# Side-chain preferences at the BgtE-20101 interface

A loop tyrosine, offering both an aromatic ring and a backbone open to hydrogen bonding, distinguishes the site examined here on BgtE-20101, a protein of the powdery mildew fungus Blumeria graminis. Its partner is a helical minibinder of 64 residues. All structures are computer models, and effects on binding are predicted from them rather than measured.

Target sequence: MKFLNVSLITTTLSLFTSFGAAQAGDEDIVVYDCFGTMFYLESVCQSALRAHQLGQTTINGYPTRYNAQGLNGPSPHKLFPMFPNVLVYGNQSRPKYFLIVDNDGYPQGMVHLYRETYHKCSRVDGQ

Starting binder: MSLKEKLEEALENVLAEGSKSFHDEAMEILRKSNLSLEERLKILMEEFREAVRRIKEHRERQAQ

Folding the sequences together gives this model.
């Protein structure tokens, strides 16, 4: 009840994200840890959206179909490149980190391409 | 129940049980909404930031 009222006020304030006092780090949260390389919530969510909106269109061959055991969310899944310090993949070459995106467009993990093999990144626990 | 109320209930369950993931619960709630994916992911970001803050505060109180 009171959380709902507070959440409505907070949601309205959150629509002004460009004015957030904690913009410089407190609002951006590590979601994936790829063997010491960190990937953050805003980049993850915007990259999932971009991968989904591309549909059948690709950028340098991405997103690409991905099949592995234990994937969450509805199939088929796709890989879309992620780069440290890049909000959303554009045209960078030789990607090594990839977001797993399910058929509904939701992020469902990350993988790191190392020595021609995909290795699952850790999701930061407790979130 | 409204979308916001469902998300709040999910966070309360995560705080109470500790083994659930708010991220996963919120995605499933948003998946069932009639909102666009862009709107769903914006809400996910906003609610997840607040949830992480509250989970951290809850854990810090328990560590005292």
């Amino acid at each position: 009840m009171k959380f709902l009222n507070v959440s409505l006020i907070t949601t309205t304030l959150s629509l002004f994200t460009s004015f957030g006092a904690a913009q410089a780090g407190d609002e951006d949260i590590v979601v994936y840890d790829c063997f010491g390389t960190m990937f953050y919530l805003e980049s993850v969510c915007q990259s999932a959206l971009r991968a989904h909106q591309l549909g059948q269109t690709t950028i340098n061959g991405y997103p690409t179909r991905y099949n592995a055991q234990g994937l969450n969310g509805p199939s088929p899944h796709k890989l879309f490149p992620m780069f440290p310090n890049v909000l959303v993949y554009g045209n960078q070459s030789r990607p090594k980190y990839f977001l797993i995106v399910d058929n509904d467009g939701y992020p469902q993990g990350m993988v790191h391409l190392y020595r021609e093999t995909y290795h699952k990144c850790s999701r930061v626990d407790g979130q | 129940m409204s979308l916001k109320e469902k998300l709040e209930e999910a966070l309360e369950n995560v705080l109470a049980e500790g083994s659930k993931s708010f991220h996963d619960e919120a995605m499933e709630i948003l998946r069932k909404s009639n909102l666009s994916l862009e709107e769903r992911l914006k809400i996910l970001m906003e609610e997840f930031r607040e949830a992480v803050r509250r989970i951290k505060e809850h854990r810090e109180r328990q560590a005292q």

That tyrosine, target Tyr106, meets Met27 and Arg31 of binder helix 2, which also reaches target Arg123. Binder helix 3 runs along the target helix bearing Leu41, Leu49 and His52 and continues toward target Ile29. Each round makes one mutation in the current lead, the best design so far.

## The two ends of the helix 3 face

Round 1 changes binder Glu38, which rests against target Leu49, to Ala. Predicted affinity is essentially unchanged, and the starting design remains the lead. Alanine still touches Leu49, suggesting that this contact does not require the carboxylate.

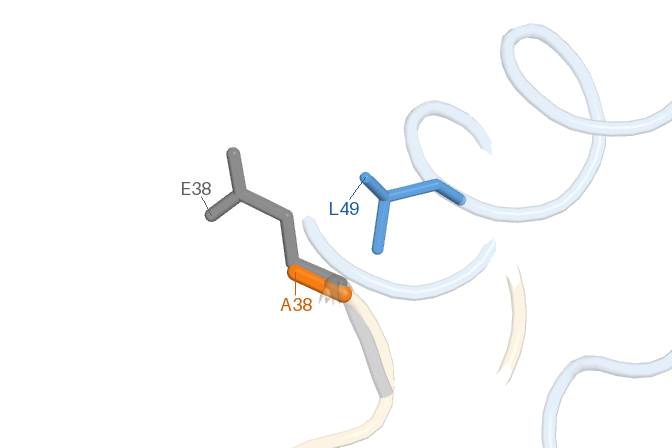
Glu38 to Ala beside target Leu49, with the old side chain gray, the new one orange and the target blue. Here and below, any dashes link polar atoms that lie close in one sampled model; only those that persist from model to model count as bonds in the text.

Binder Phe48 lies against target Leu41 and Gln127, and round 2 mutates it to Tyr. Predicted affinity increases, making this variant the current lead. The residue keeps Leu41, leaves Gln127 and forms a hydrogen bond to the backbone of target Gly126. The hydroxyl probably adds a polar anchor while the ring preserves hydrophobic packing.

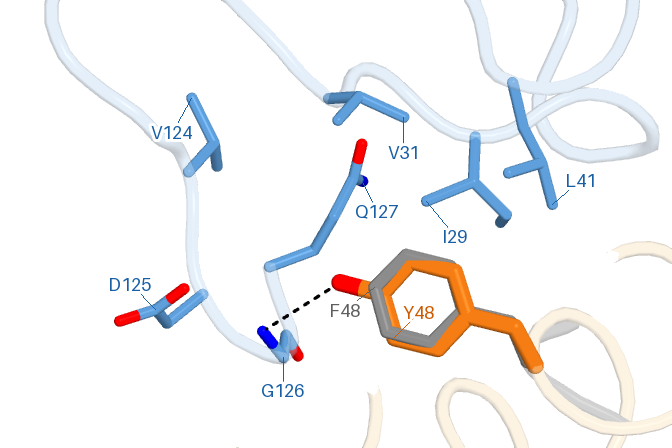
Phe48 to Tyr, with target Ile29, Leu41, Gly126 and Gln127.

## Helix 2 and the target loops

In round 3, Ser21 to Ala removes a binder hydroxyl from a residue that only grazes target Arg123 and Asp125. Predicted affinity increases, and Ala21 joins Tyr48 in the lead. The alanine has no lasting target contact, but binder Ser19 now hydrogen-bonds to the target Gly126 backbone, while binder Lys20 and His23 settle against Arg123. Alanine favors helices, so it may help by positioning its neighbors.

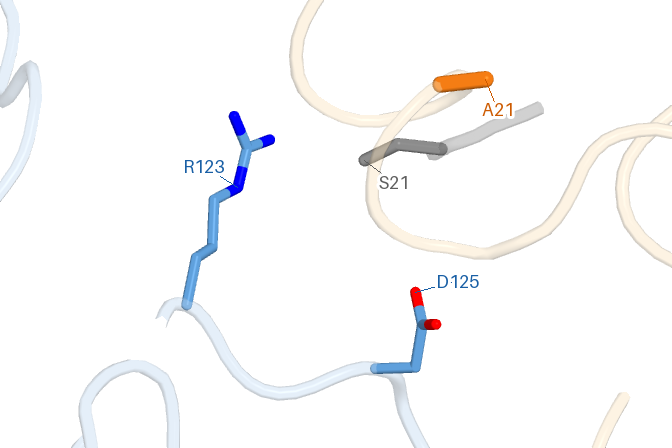
Ser21 to Ala near target Arg123 and Asp125.

Round 4 takes binder Lys20, now against target Arg123, to Pro. Predicted affinity decreases, and lysine stays. The binder shifts and proline meets target Asp125. Although some contacts form elsewhere, the Ser19 hydrogen bond and a salt bridge from binder Arg49 to target Asp28 disappear. Proline's constrained backbone plausibly alters how helix 2 approaches the loop.

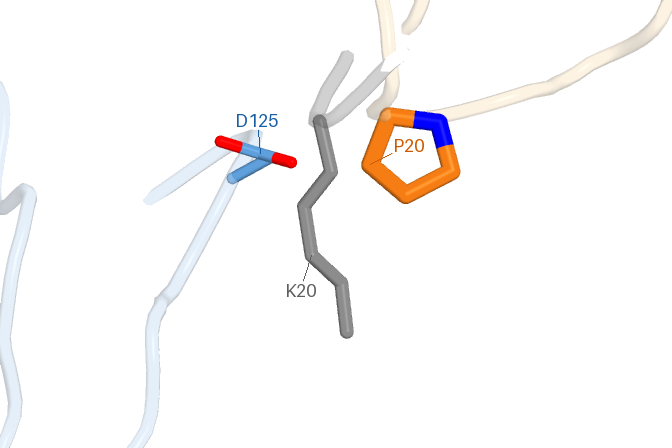
Lys20 to Pro with target Asp125, the old binder overlaid on the new pose.

Binder Leu30 makes only glancing contact with target Tyr106 before round 5 changes it to Arg. The result is a large decrease in predicted affinity, and the mutation is dropped. The variant cannot be placed reliably on the target. Leucine may support the binder's own hydrophobic packing, which a charge would disturb.

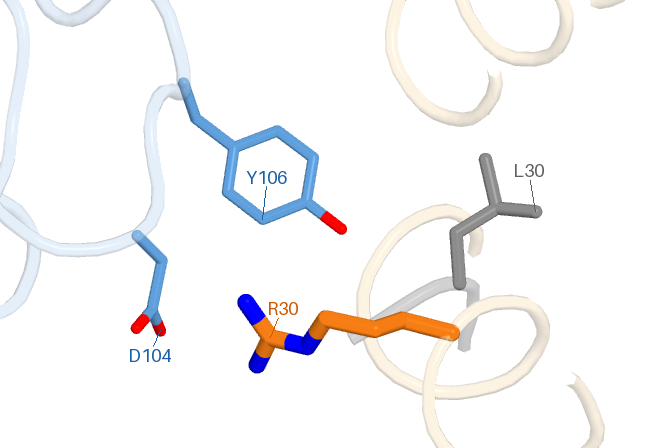
Leu30 to Arg, overlaid on the earlier pose, with target Asp104 and Tyr106.

## Along helix 3

Round 6 introduces Lys56 to Met at a binder position with no persistent target partner. Predicted affinity decreases, so the lead stands. Methionine reaches target Gln127 and binder Lys20 gains target Val124, but the binder moves, perhaps into a poorer overall fit.

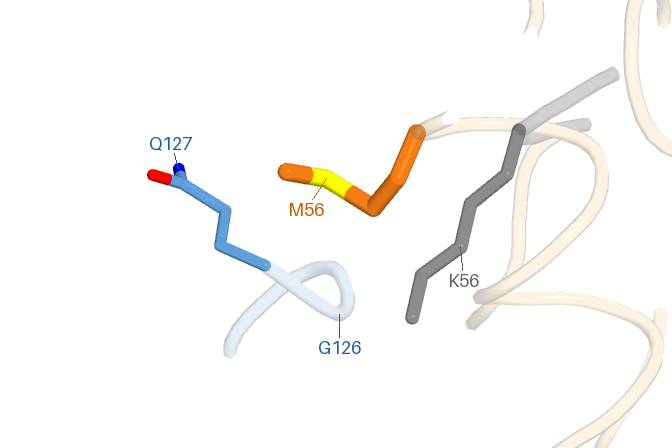
Lys56 to Met near target Gly126 and Gln127.

Round 7 returns to binder Glu38, still against target Leu49, and substitutes Asp. Predicted affinity decreases sharply, and Glu38 is retained. No dependable binding arrangement emerges. Because alanine is tolerated, lost length alone is an unlikely cause; aspartate's weak helix propensity, or a charge held closer to the backbone beside Leu49, fits both results.

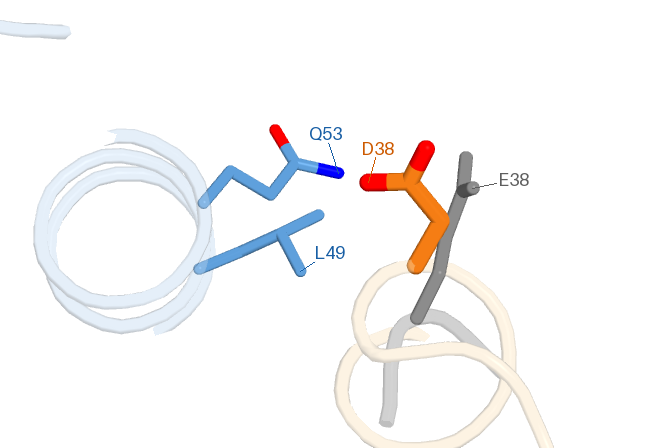
Glu38 to Asp, overlaid on the earlier pose, with target Leu49 and Gln53.

Binder Met45, which covers target Leu41 and Glu42, becomes Phe in round 8. A steep decrease in predicted affinity leaves methionine in place. The ring touches the same two residues, but the binder is displaced and its Arg49 loses the salt bridge to target Asp28. A flexible chain probably fits this surface better than a rigid ring.

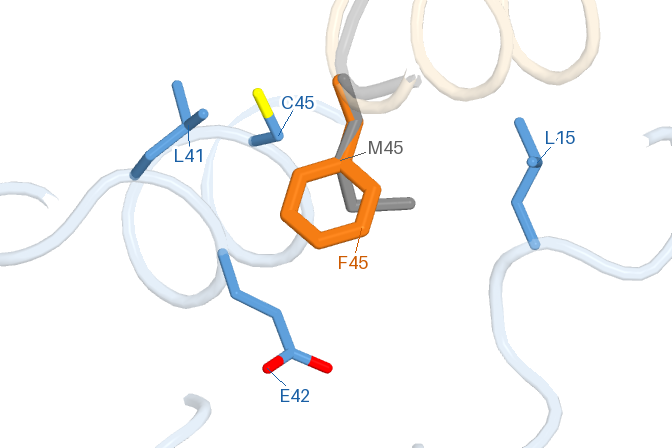
Met45 to Phe, with target Leu41, Glu42 and Cys45.

## Around target Arg123 and Gly105

Round 9 lengthens binder Asp24, in marginal contact with target Arg123, to Glu. Predicted affinity decreases, and the lead keeps aspartate. Glutamate finds no stable partner, suggesting that the extra methylene carries the charge away from the arginine.

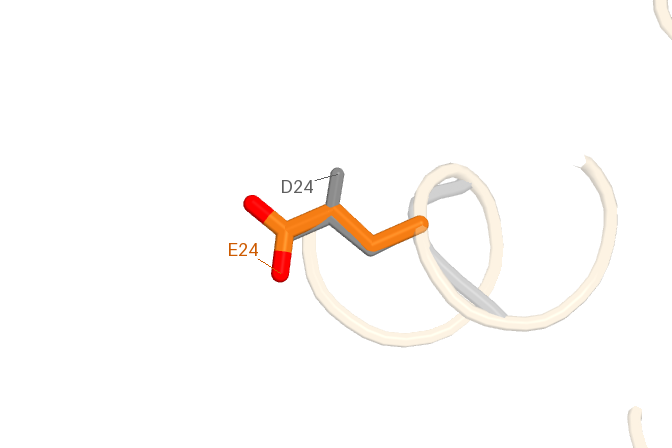
Asp24 to Glu, with no target residue close enough to be drawn.

Binder Leu37 sits among target Leu49, His52 and Gly105, and round 10 replaces it with Tyr. Predicted affinity decreases greatly, so leucine remains. Tyrosine keeps those contacts and adds hydrogen bonds to the backbones of target Ala48 and Gly105. However, binder Arg31 loses its backbone hydrogen bond with target Tyr106, and binder Met45 trades target Glu42 for Cys45. The larger ring appears to gain local bonds at the expense of the surrounding fit.

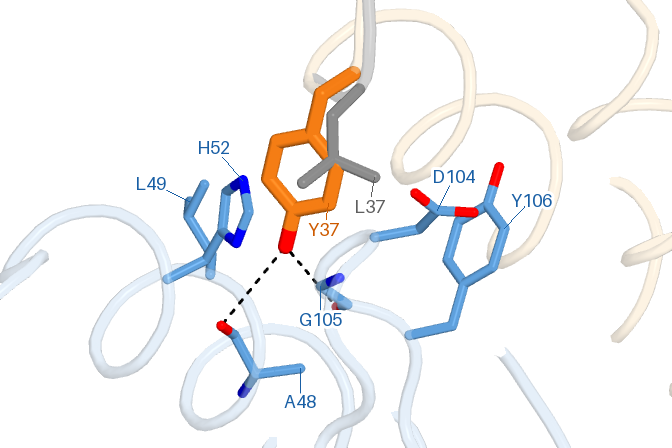
Leu37 to Tyr among target Ala48, Leu49, His52 and Gly105.

## The target's Ile29 and Tyr106 patches

Round 11 mutates binder Arg49 to Tyr, replacing a residue that forms salt bridges with target Asp28 and Glu42 and leans on target Ile29. Predicted affinity decreases markedly, and the variant is set aside. It has no well-defined position on the target, plausibly because a neutral ring cannot complement the two acids.

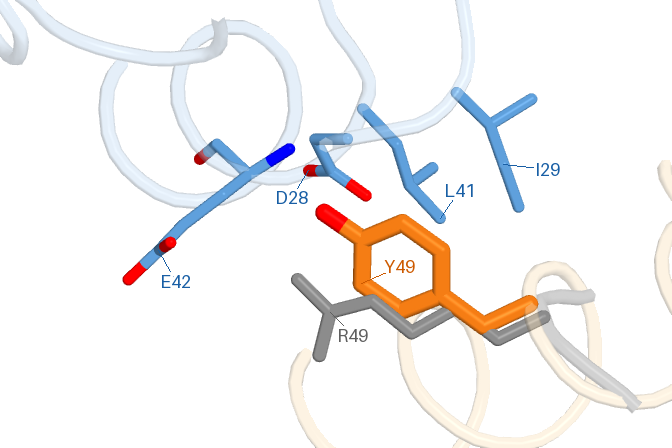
Arg49 to Tyr, overlaid on the earlier pose, with target Asp28, Ile29, Leu41 and Glu42.

In round 12, binder Leu30, at the fringe of target Tyr106, becomes Glu. The decrease in predicted affinity is large, and Leu30 stays. Again the model finds no convincing complex. With both charges disfavored, the likely requirement is hydrophobicity, perhaps for the binder's own fold.

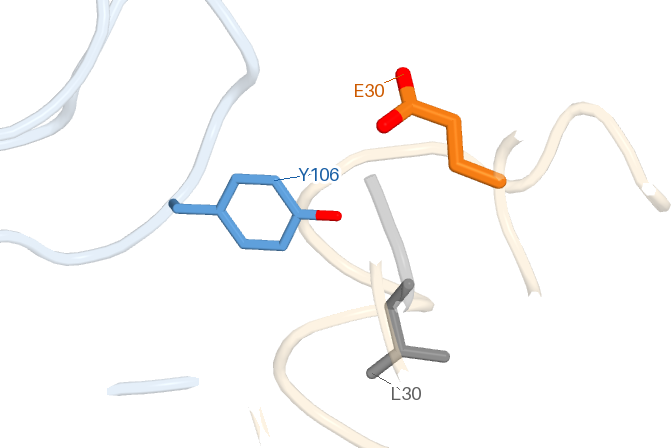
Leu30 to Glu, overlaid on the earlier pose, with target Tyr106.

Binder Tyr48 rests on target Ile29 and Leu41 in the current lead, and round 13 changes it to Leu. Predicted affinity decreases steeply, so tyrosine is kept. The binder's placement becomes uncertain. Since phenylalanine also supports a complex, the reach and flat face of an aromatic ring seem to matter beyond hydrophobicity alone.

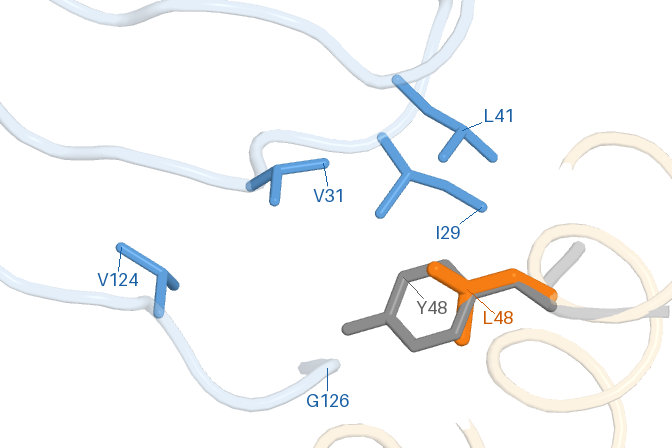
Tyr48 to Leu, overlaid on the earlier pose, with target Ile29, Leu41 and Gly126.

Round 14 tests Arg31 to Lys. This binder arginine pairs with target Asp102 and Asp104, lies against target Tyr106 and shares a backbone hydrogen bond with it. Predicted affinity decreases, and the lead is unaltered. Lysine retains only the packing against Tyr106, probably because a single amine cannot reproduce the several bonds of a broad guanidinium group.

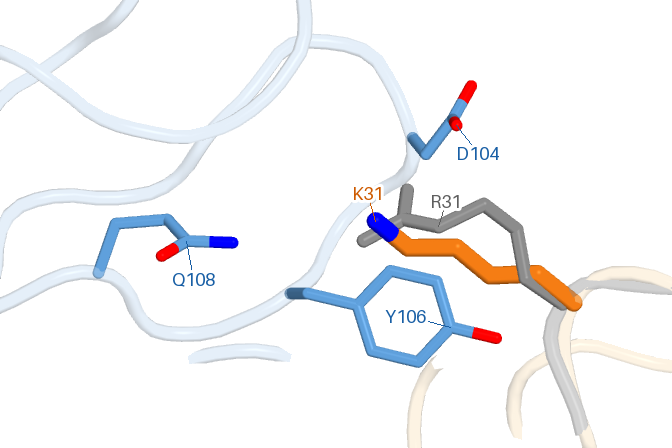
Arg31 to Lys beside target Asp104, Tyr106 and Gln108.

## The target's C-terminal tail

Binder Ile55, which just brushes target Gly126, is mutated to Tyr in round 15. Predicted affinity decreases, and isoleucine remains. Tyrosine reaches target Asp125 and binder Lys20 gains target Val124; these added contacts do not explain the decline.

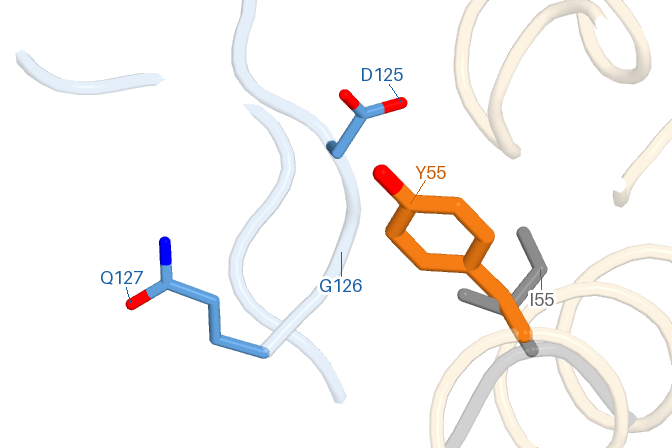
Ile55 to Tyr near target Asp125, Gly126 and Gln127.

Round 16 exchanges binder Lys20, lying against target Arg123, for Arg. Predicted affinity increases, and the variant becomes the current lead. Arg20 keeps that contact, adds a backbone hydrogen bond with Arg123 and forms a salt bridge with target Asp125, although binder His23 loses its packing against Arg123. Arginine's reach and multiple hydrogen-bond donors likely let it hold the tail at two points.

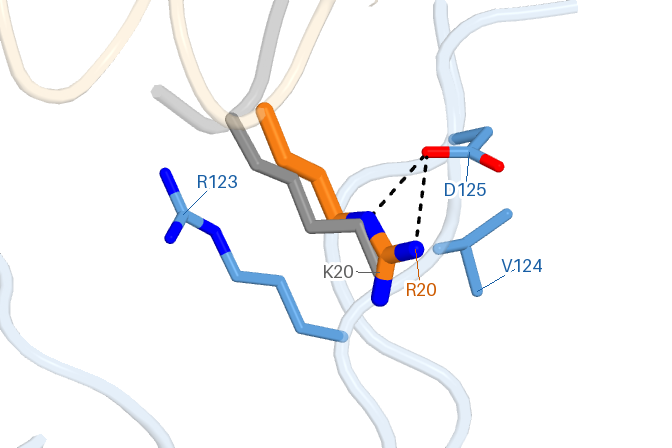
Lys20 to Arg with target Arg123, Val124 and Asp125.

## Charged positions on helix 3

Round 17 changes binder Glu39, which has no regular contact with the target, to Val. Predicted affinity decreases substantially, and glutamate is retained. Valine is likewise without a partner. Binder Ser19 and Arg20 gain hydrogen bonds to the tail, while binder Arg49 leaves target Leu41. The contacts hardly account for so large an effect, though a β-branched residue may destabilize the helix.

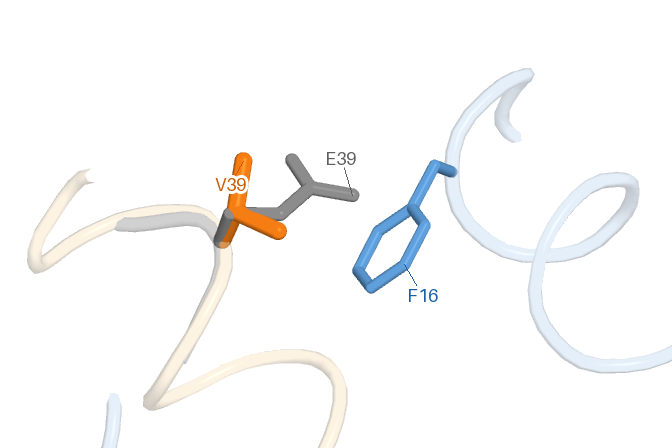
Glu39 to Val, with target Phe16.

In round 18, binder Arg49, now resting on target Ile29 and Leu41, becomes Ile. Predicted affinity decreases strongly, and the mutation is rejected. Isoleucine touches both residues, yet the binder shifts. Together with the tyrosine result, this suggests that a long, positive side chain suits the acidic surroundings, even though its salt bridges do not appear in every model.

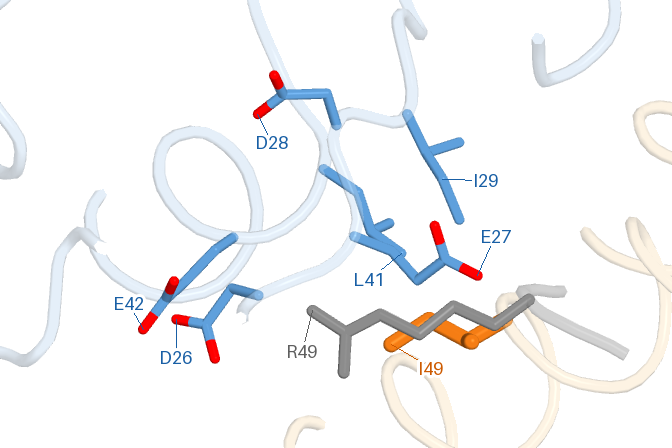
Arg49 to Ile among target Glu27, Asp28, Ile29, Leu41 and Glu42.

## The interface as a whole

The best design is the lead from round 16, combining Phe48 to Tyr, Ser21 to Ala and Lys20 to Arg. Its predicted affinity is far above that of the starting binder, and its interface is modelled with confidence.

Final binder: MSLKEKLEEALENVLAEGSRAFHDEAMEILRKSNLSLEERLKILMEEYREAVRRIKEHRERQAQ

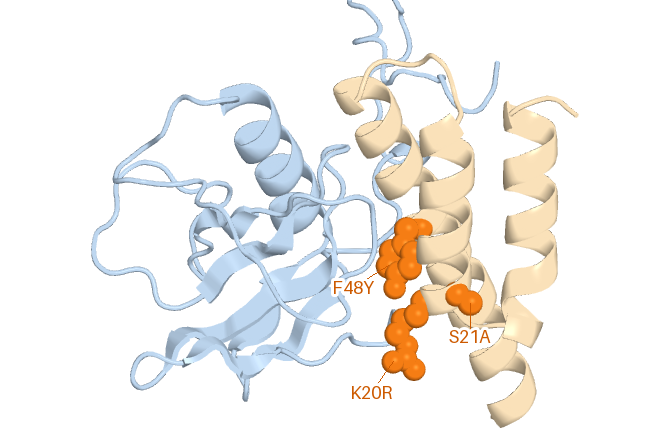
The final complex, with the target pale blue, the binder pale orange and the side chains that differ from the start as orange spheres.

The predictions favor a binder whose helix 3 presents closely fitted hydrophobic residues: Leu37 against target Leu49 and His52, a flexible Met45 against target Leu41, and an aromatic ring at position 48, preferably tyrosine bonded to the target Gly126 backbone. Around these they favor three arginines, at position 20 for the target's tail, at 31 for its Tyr106 loop and at 49 for the acidic surroundings of its Ile29. In supporting roles, they prefer alanine at binder position 21, the shorter acid at 24, leucine at 30 and glutamate at 39, while 38 accepts glutamate or alanine.

The same predictions disfavor bulky rings at binder positions 37, 45 and 55, charge at 30, and neutral replacements at 49 or 56. They also discourage residues poorly suited to helices, such as Pro20, Asp38 and Val39. Added contacts alone are a poor guide, and they appear to raise predicted affinity only when the rest of the interface stays well seated.